User: Here are the two chains, and residues are numbered along each.
Target, a DUF3828 domain-containing protein from Pseudomonas: MADASASAQQTTQSFYSWYLKRLSDDKVPLNDNPQQMQQYVTQSLIKSIDKQAKSEDGLDEDYFIKSQDYDDSWLTHIQVTETATKGASAQENVVLGTTQDNSQVLNVTLSKDKDGWKITGVEIVPTEQ
Binder, a 63-residue minibinder and the first incumbent: MSEKKRERWEELAERLLEAMEGHPELREEFLRYVIEKMAEIDDDLELFREYREFRRKLRKARA

Co-folded model of the target and the binder:
Amino acid sequence: MADASASAQQTTQSFYSWYLKRLSDDKVPLNDNPQQMQQYVTQSLIKSIDKQAKSEDGLDEDYFIKSQDYDDSWLTHIQVTETATKGASAQENVVLGTTQDNSQVLNVTLSKDKDGWKITGVEIVPTEQ
Amino acid sequence: MSEKKRERWEELAERLLEAMEGHPELREEFLRYVIEKMAEIDDDLELFREYREFRRKLRKARA
């Protein structure tokens, strides 16, 4: 559950642990758990993803993990490192899995509002160059 | 379903069907699913859920 006093790092850690668990239970959190999504992610990002997922161009992959499926190791190996923090904005490096597993590296941006830190964007970090 | 979405699904489906060689009951289940459901799924997040479900079924069949 999202906590208004949680740090940006704690918010991201909790989000990915929860999100991946939902995927492993064959859920689509944006559709099946919209209230919980809103505790972690800004409404503007949620609306943008939902619109794109239903558009003619669609999505090539899940927005938050930047792939079409997760690896089982990601459920228990989530590493969040703050790379920048200024005022109510944060940028983070998120590693899902390990180097011996099929790992994923993400750049996550967050902003803080009256209810706490919320994710505003996710981009993949290429593993080579 | 748009042409881009159909092409994306067809590519994923082809990969799954190839991986299901040797598992005829699961392959037939997947083919029936594709025929019955493709026109009904208009949300790519729901499509990825179905893709993950079949990948999990395949892993169980191989174990």
Where on the target does the binder sit, and what holds it there?

Expert: The site is strongly acidic. It takes in target helix residues such as L23, N31, D32, A53 and K54, and loops running D26 to V28, S55 to D62 and Q68 to Y70. The binder meets it with helix 1, helix 3 and the loop before helix 3. From helix 1, binder K4 and R8 form salt bridges with target D57 and D60, and binder K5 hydrogen-bonds to the backbone of target A53 and S55. From helix 3, binder R55 and R56 pair with target D69 and D26, while binder L45 and F48 supply nonpolar contact. Every structure and every outcome discussed here is a computed prediction; no binding has been measured.

User: Start with E53K, on helix 3 of the binder. It swaps a negative side chain for a positive one. What happens?

Expert: E53K is predicted to leave binding about unchanged, so the incumbent stays. Binder E53 hardly contacts target D26, whereas K53 rests against it. In the same model, binder R55 loses its salt bridge with target D69. The gain of an opposite charge near D26 may be offset by that loss.

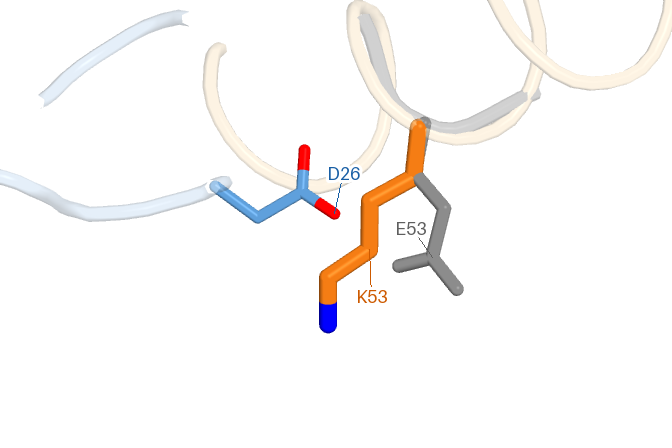
Close-up of E53K near target D26, with the old side chain gray, the new one orange and the target blue. Only one of the repeated predictions is pictured each time, with dashes for its possible hydrogen bonds; the description keeps to bonds found in a majority of the models.

User: Now K4R, on helix 1, which keeps the positive charge but changes the side chain carrying it.

Expert: No real change in binding is predicted for K4R, and the incumbent is kept. Binder K4 makes a salt bridge with target D57; R4 lies against the same residue without a salt bridge being modelled. Both side chains are long and positive, which probably explains why either is tolerated beside an acidic residue.

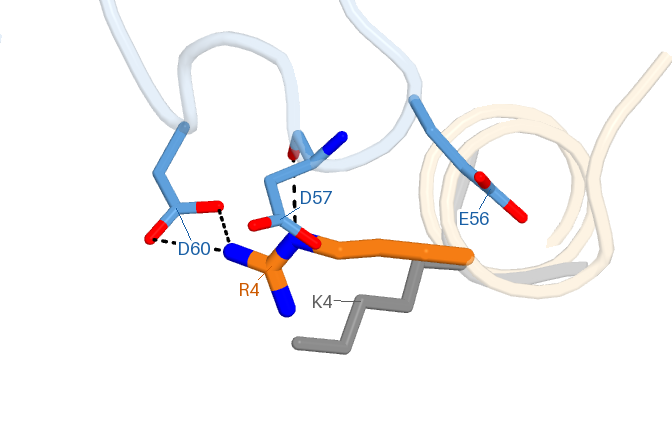
Close-up of K4R, with target E56, D57 and D60 drawn.

User: What about R49E on helix 3, a full reversal of charge?

Expert: R49E is predicted to weaken binding by a large margin, so it is not carried forward. In the incumbent, binder R49 packs against target D26, K27 and V28. With E49 the prediction doesn't settle on a reliable placement, so its new contacts can't be read. A likely reason is that a negative side chain is poorly suited to a spot beside D26.

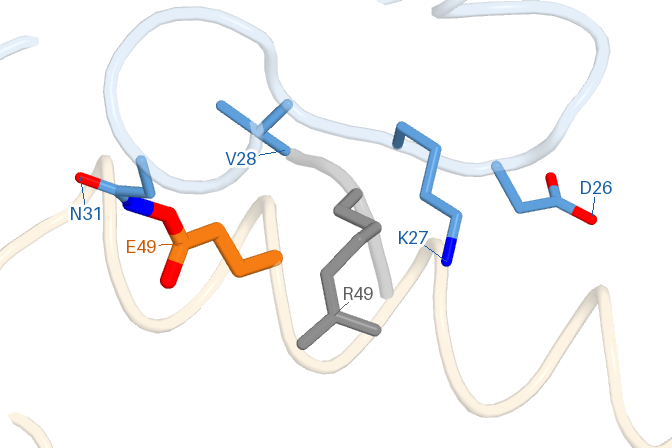
Close-up of R49E, with target D26, K27, V28 and N31 drawn.

User: R52L, one turn further along helix 3, gives up charge for a nonpolar side chain. Does that help?

Expert: It doesn't: R52L is predicted to diminish binding greatly, and the incumbent remains. Binder R52 lies against target L23, D69 and Y70, and its side chain hydrogen-bonds to the backbone of target K27. The L52 variant has no dependable predicted placement. Leucine can neither make that hydrogen bond nor offer a positive charge to D69, which plausibly accounts for the drop.

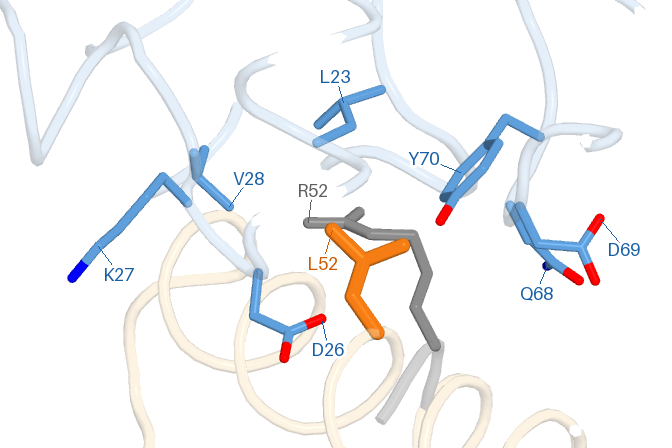
Close-up of R52L, with target L23, D26, K27, V28, Q68, D69 and Y70 drawn.

User: L45N is also on helix 3, and it replaces a nonpolar side chain with a polar one. How does it fare?

Expert: L45N is predicted to strengthen binding, and it becomes the incumbent. Binder L45 packs on target V28, L30, A53 and L59. N45 stays near those residues and I49, but touches them only lightly. On contacts alone this looks like a loss, so they don't explain the improvement. What the result does show is that tight nonpolar packing at this position isn't required.

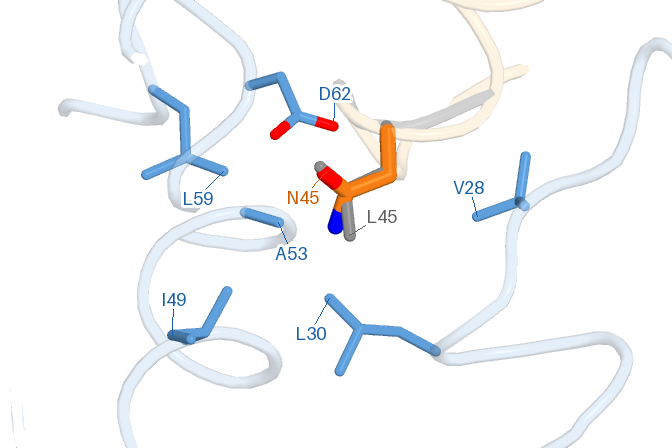
Close-up of L45N, with target V28, L30, I49, A53, L59 and D62 drawn.

User: With N45 in place, consider E14R on helix 1, another reversal of charge.

Expert: E14R is predicted to weaken binding severely, so the incumbent is unchanged. Binder E14 has no steady contact with the target, and the R14 variant yields no trustworthy arrangement of the two chains. Lost contacts therefore can't be the explanation. The effect may lie within the binder itself, but the contacts don't settle that.

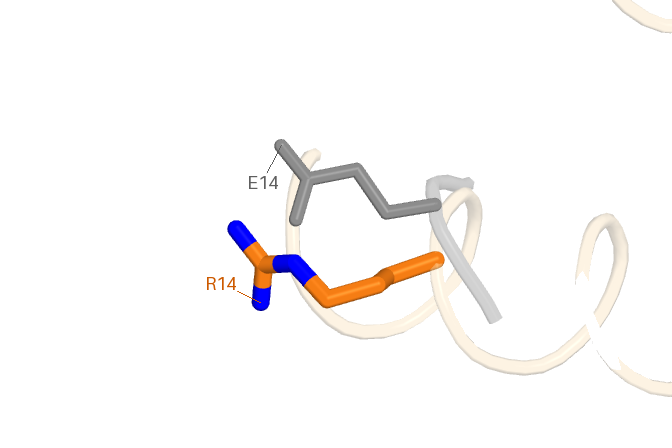
Close-up of E14R, where no target residue is close enough to be drawn.

User: R55F, on helix 3, trades a positive side chain for an aromatic one. What is the prediction?

Expert: A large loss of binding is predicted for R55F, and the substitution is dropped. Binder R55 packs on target D69 and forms a salt bridge with it. No firm placement is predicted once F55 takes over. Phenylalanine has no charge to pair with D69, which is probably part of the problem.

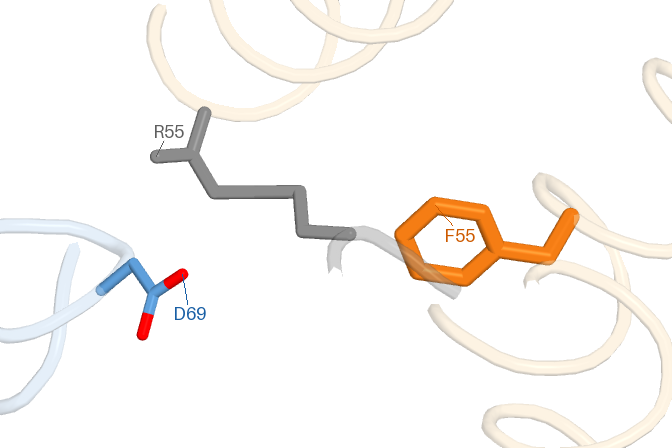
Close-up of R55F beside target D69, with the variant laid onto the earlier design's pose.

User: Back to position 52, this time with R52H. Histidine is polar and can sometimes carry a positive charge.

Expert: R52H is predicted to diminish binding by a wide margin, as R52L is, and the incumbent holds. The contacts at stake are the same: packing on target L23, D69 and Y70, and a side-chain hydrogen bond to the backbone of K27. Again the model finds no convincing placement. Histidine is shorter than arginine and mostly uncharged at neutral pH, so polarity alone doesn't seem to be enough here.

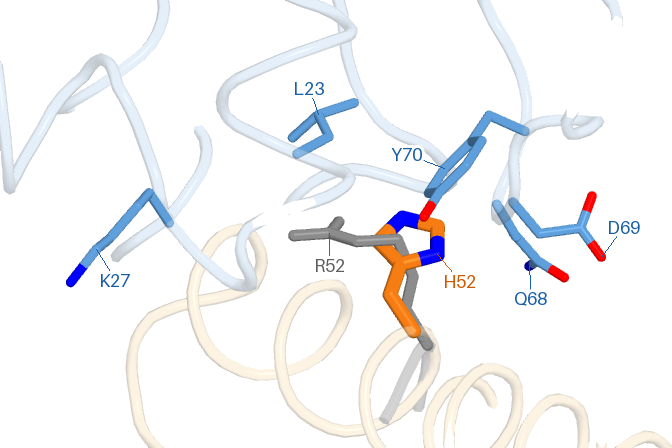
Close-up of R52H, with target L23, K27, Q68, D69 and Y70 drawn.

User: A39D sits on helix 2 and adds a negative charge. Does it matter?

Expert: It does: A39D is predicted to boost binding, and it joins N45 in the incumbent. Neither A39 nor D39 has a steady contact with the target. Elsewhere, binder K5 gains packing on target D57 and G58, while binder R49 loses a salt bridge with target D32. These shifts are mixed and distant, so they don't give a clear reason for the gain.

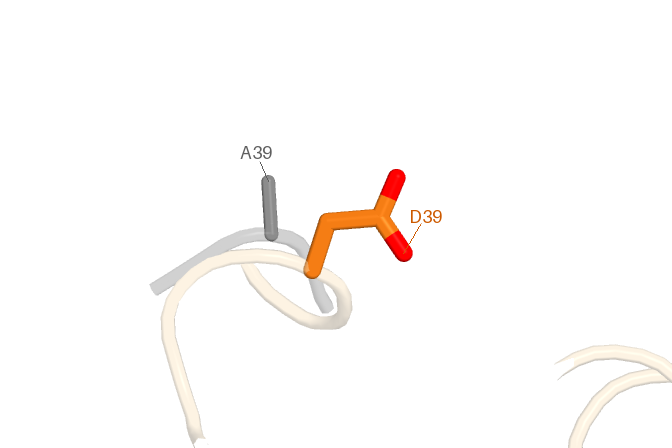
Close-up of A39D, where no target residue is close enough to be drawn.

User: Next is F48N on helix 3, which replaces an aromatic side chain with a smaller polar one.

Expert: Binding is predicted to stay about level with F48N, so the incumbent is retained. Binder F48 packs across target L59, D60, E61, D62 and Q68. N48 gives up that broad contact and instead hydrogen-bonds to the backbone of Q68. Around it, binder W9 gains packing on D60 and D44 gains packing on L59, while K5 loses packing on E56 and D57, and R8 loses a hydrogen bond to the backbone of L59. The new polar contacts may compensate for the lost aromatic surface.

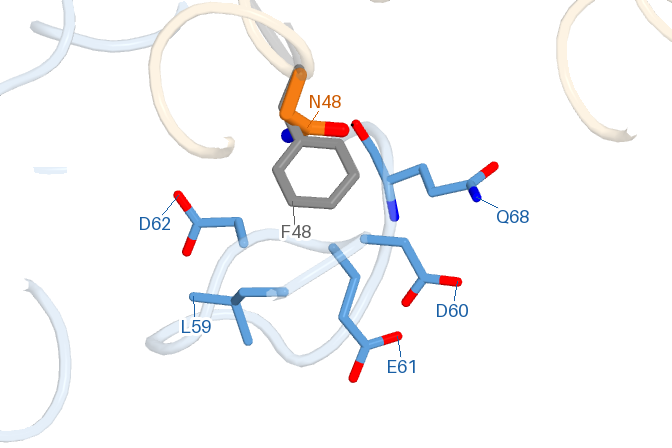
Close-up of F48N, with target L59, D60, E61, D62 and Q68 drawn.

User: E46R is on helix 3 too. If the site is so acidic, shouldn't a positive charge suit it?

Expert: Not according to the prediction: E46R is expected to weaken binding by a large amount, and the incumbent stays. Binder E46 packs on target V28 and hydrogen-bonds to N31, even though its charge lies close to that of D32. R46 makes only slight contact with V28 and N31, and binder K5 also loses packing on target E56. The lost hydrogen bond to N31 probably matters more than relief from the like charge at D32.

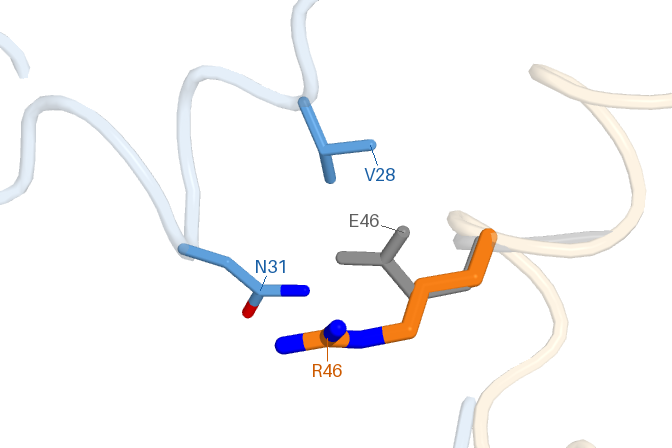
Close-up of E46R, with target V28 and N31 drawn.

User: And R15E, on helix 1, turning positive into negative?

Expert: R15E is predicted to strengthen binding, and is carried forward alongside N45 and D39. Position 15 has no steady target contact before or after the substitution. Elsewhere, binder D44 gains packing on target G58 and R49 regains its salt bridge with D32, while F48 loses packing on D62. The regained salt bridge fits the improvement, but it is far from proof of the cause.

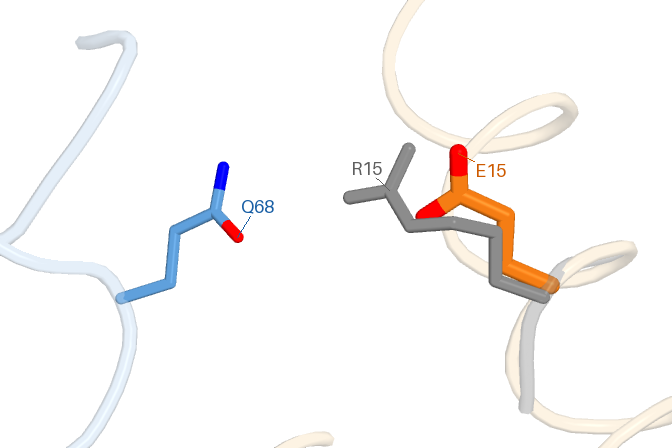
Close-up of R15E, with target Q68 drawn.

User: K5D puts a negative side chain at a helix 1 position that was positive. What does that do?

Expert: K5D is predicted to diminish binding drastically, so it is rejected. Binder K5 hydrogen-bonds through its side chain to the backbone of target A53 and S55, and packs on E56, D57 and G58. With D5 the model has no reliable placement to offer. A short, negative side chain next to E56 and D57 would be expected to face repulsion.

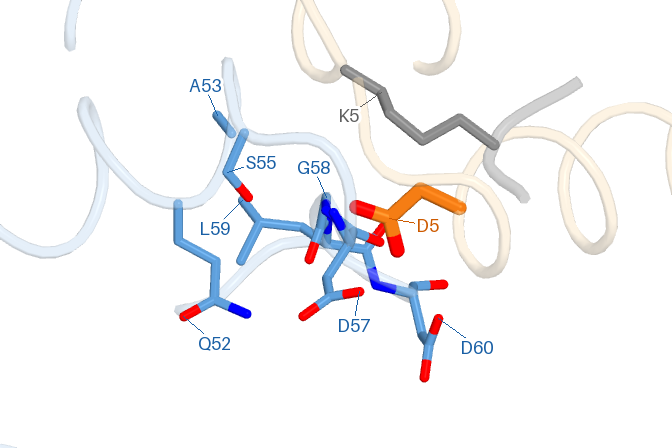
Close-up of K5D, with target Q52, A53, S55, D57, G58, L59 and D60 drawn and the variant laid onto the earlier design's pose.

User: Position 48 again, now F48M, which stays nonpolar but is no longer aromatic.

Expert: F48M is predicted to weaken binding, plainly though not drastically, and the incumbent keeps F48. The phenylalanine packs on target L59, D60, E61 and Q68; M48 packs on E61 and D62 only. Binder R8 also loses its hydrogen bond to the backbone of L59, D44 its packing on G58, and R49 its salt bridge with D32. Losing aromatic packing can't be the whole reason, since F48N loses it too and is predicted to hold level, although against an earlier incumbent. Unlike N48, M48 gains no hydrogen bond in return.

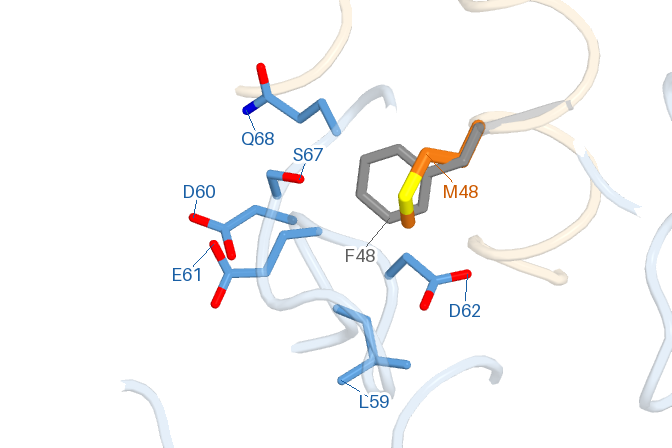
Close-up of F48M, with target L59, D60, E61, D62, S67 and Q68 drawn.

User: R56E, near the end of helix 3, is another reversal from positive to negative.

Expert: R56E is predicted to cause a large loss of binding, leaving the incumbent in place. Binder R56 makes a salt bridge with target D26 and hydrogen bonds to Y70 and to the backbone of S24. The E56 variant has no placement that can be trusted. Swapping attraction to D26 for repulsion is a likely contributor.

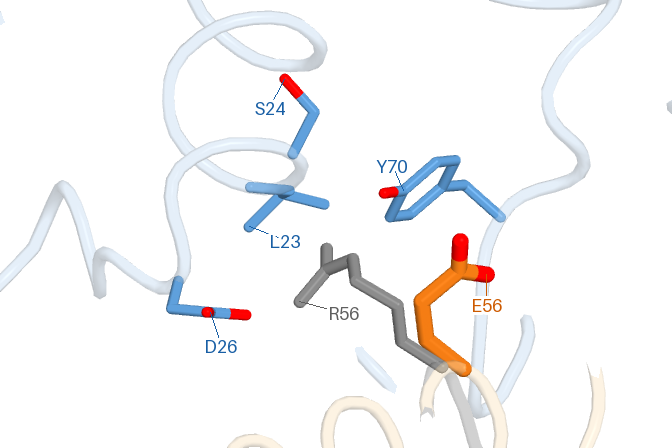
Close-up of R56E, with target L23, S24, D26 and Y70 drawn and the variant laid onto the earlier design's pose.

User: What of D44L, at the start of helix 3? It removes a negative charge from a binder facing an acidic site.

Expert: Even so, D44L is predicted to weaken binding greatly, and it isn't adopted. Binder D44 uses its side chain to hydrogen-bond to the backbone of target L59, and packs on A53 and G58. L44 keeps the hydrogen bond between its own backbone and that of A53, and packs on G58 and L59, but its side chain can't hydrogen-bond. Binder K5 also loses packing on target E56 and D57. The missing side-chain hydrogen bond is a plausible reason.

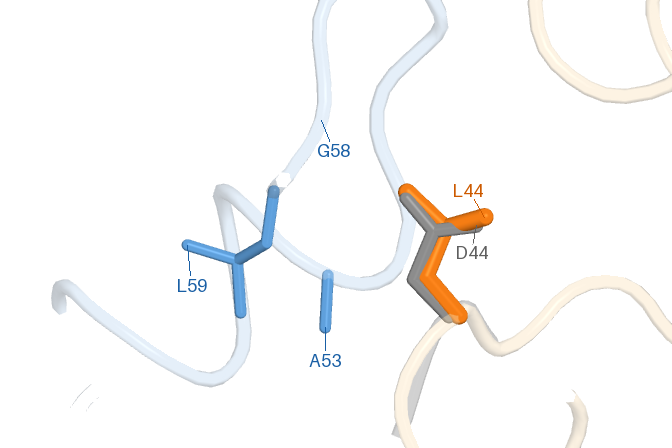
Close-up of D44L, with target A53, G58 and L59 drawn.

User: Which design is the best overall, then?

Expert: It is the incumbent carrying L45N+A39D+R15E, predicted to bind far better than the starting design. Each of the three substitutions is predicted to help when added in turn.
Best design: MSEKKRERWEELAEELLEAMEGHPELREEFLRYVIEKMDEIDDDNELFREYREFRRKLRKARA

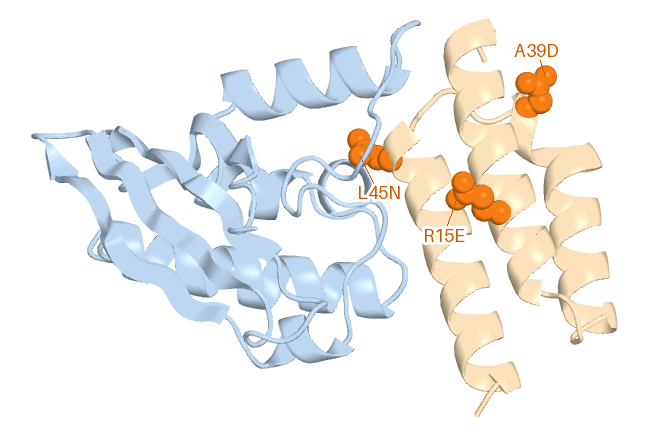
The whole complex, target pale blue and binder pale orange, with the L45N, A39D and R15E side chains as orange spheres at and around a site that includes target V28, D57 and D69.

User: So what does this target want from a binder?

Expert: The predictions favor long, positive side chains against its acidic loops. Arginine is preferred at binder positions 49, 52, 55 and 56, where every replacement tried is predicted to cost a great deal, and lysine at position 5, where aspartate does the same. Position 4 accepts K or R near target D57. Position 53 accepts E or K, so added positive charge isn't always rewarded.

Nor should every acidic residue be removed from the binder. D44 and E46 seem to earn their places through hydrogen bonds to the backbone of target L59 and to target N31, and replacing either with the residue tried is predicted to be very harmful. At position 45, N is favored over L despite its lighter contact. At position 48, F is a sound choice, N looks comparable, and M looks worse, so being nonpolar is not sufficient there.

Positions that don't touch the target still deserve care: R15E and A39D are predicted to help, E14R to hurt badly, and the contacts explain none of the three with confidence. Above all, avoid negative side chains at positions 5, 49 and 56, and avoid giving up the arginines at 52 and 55.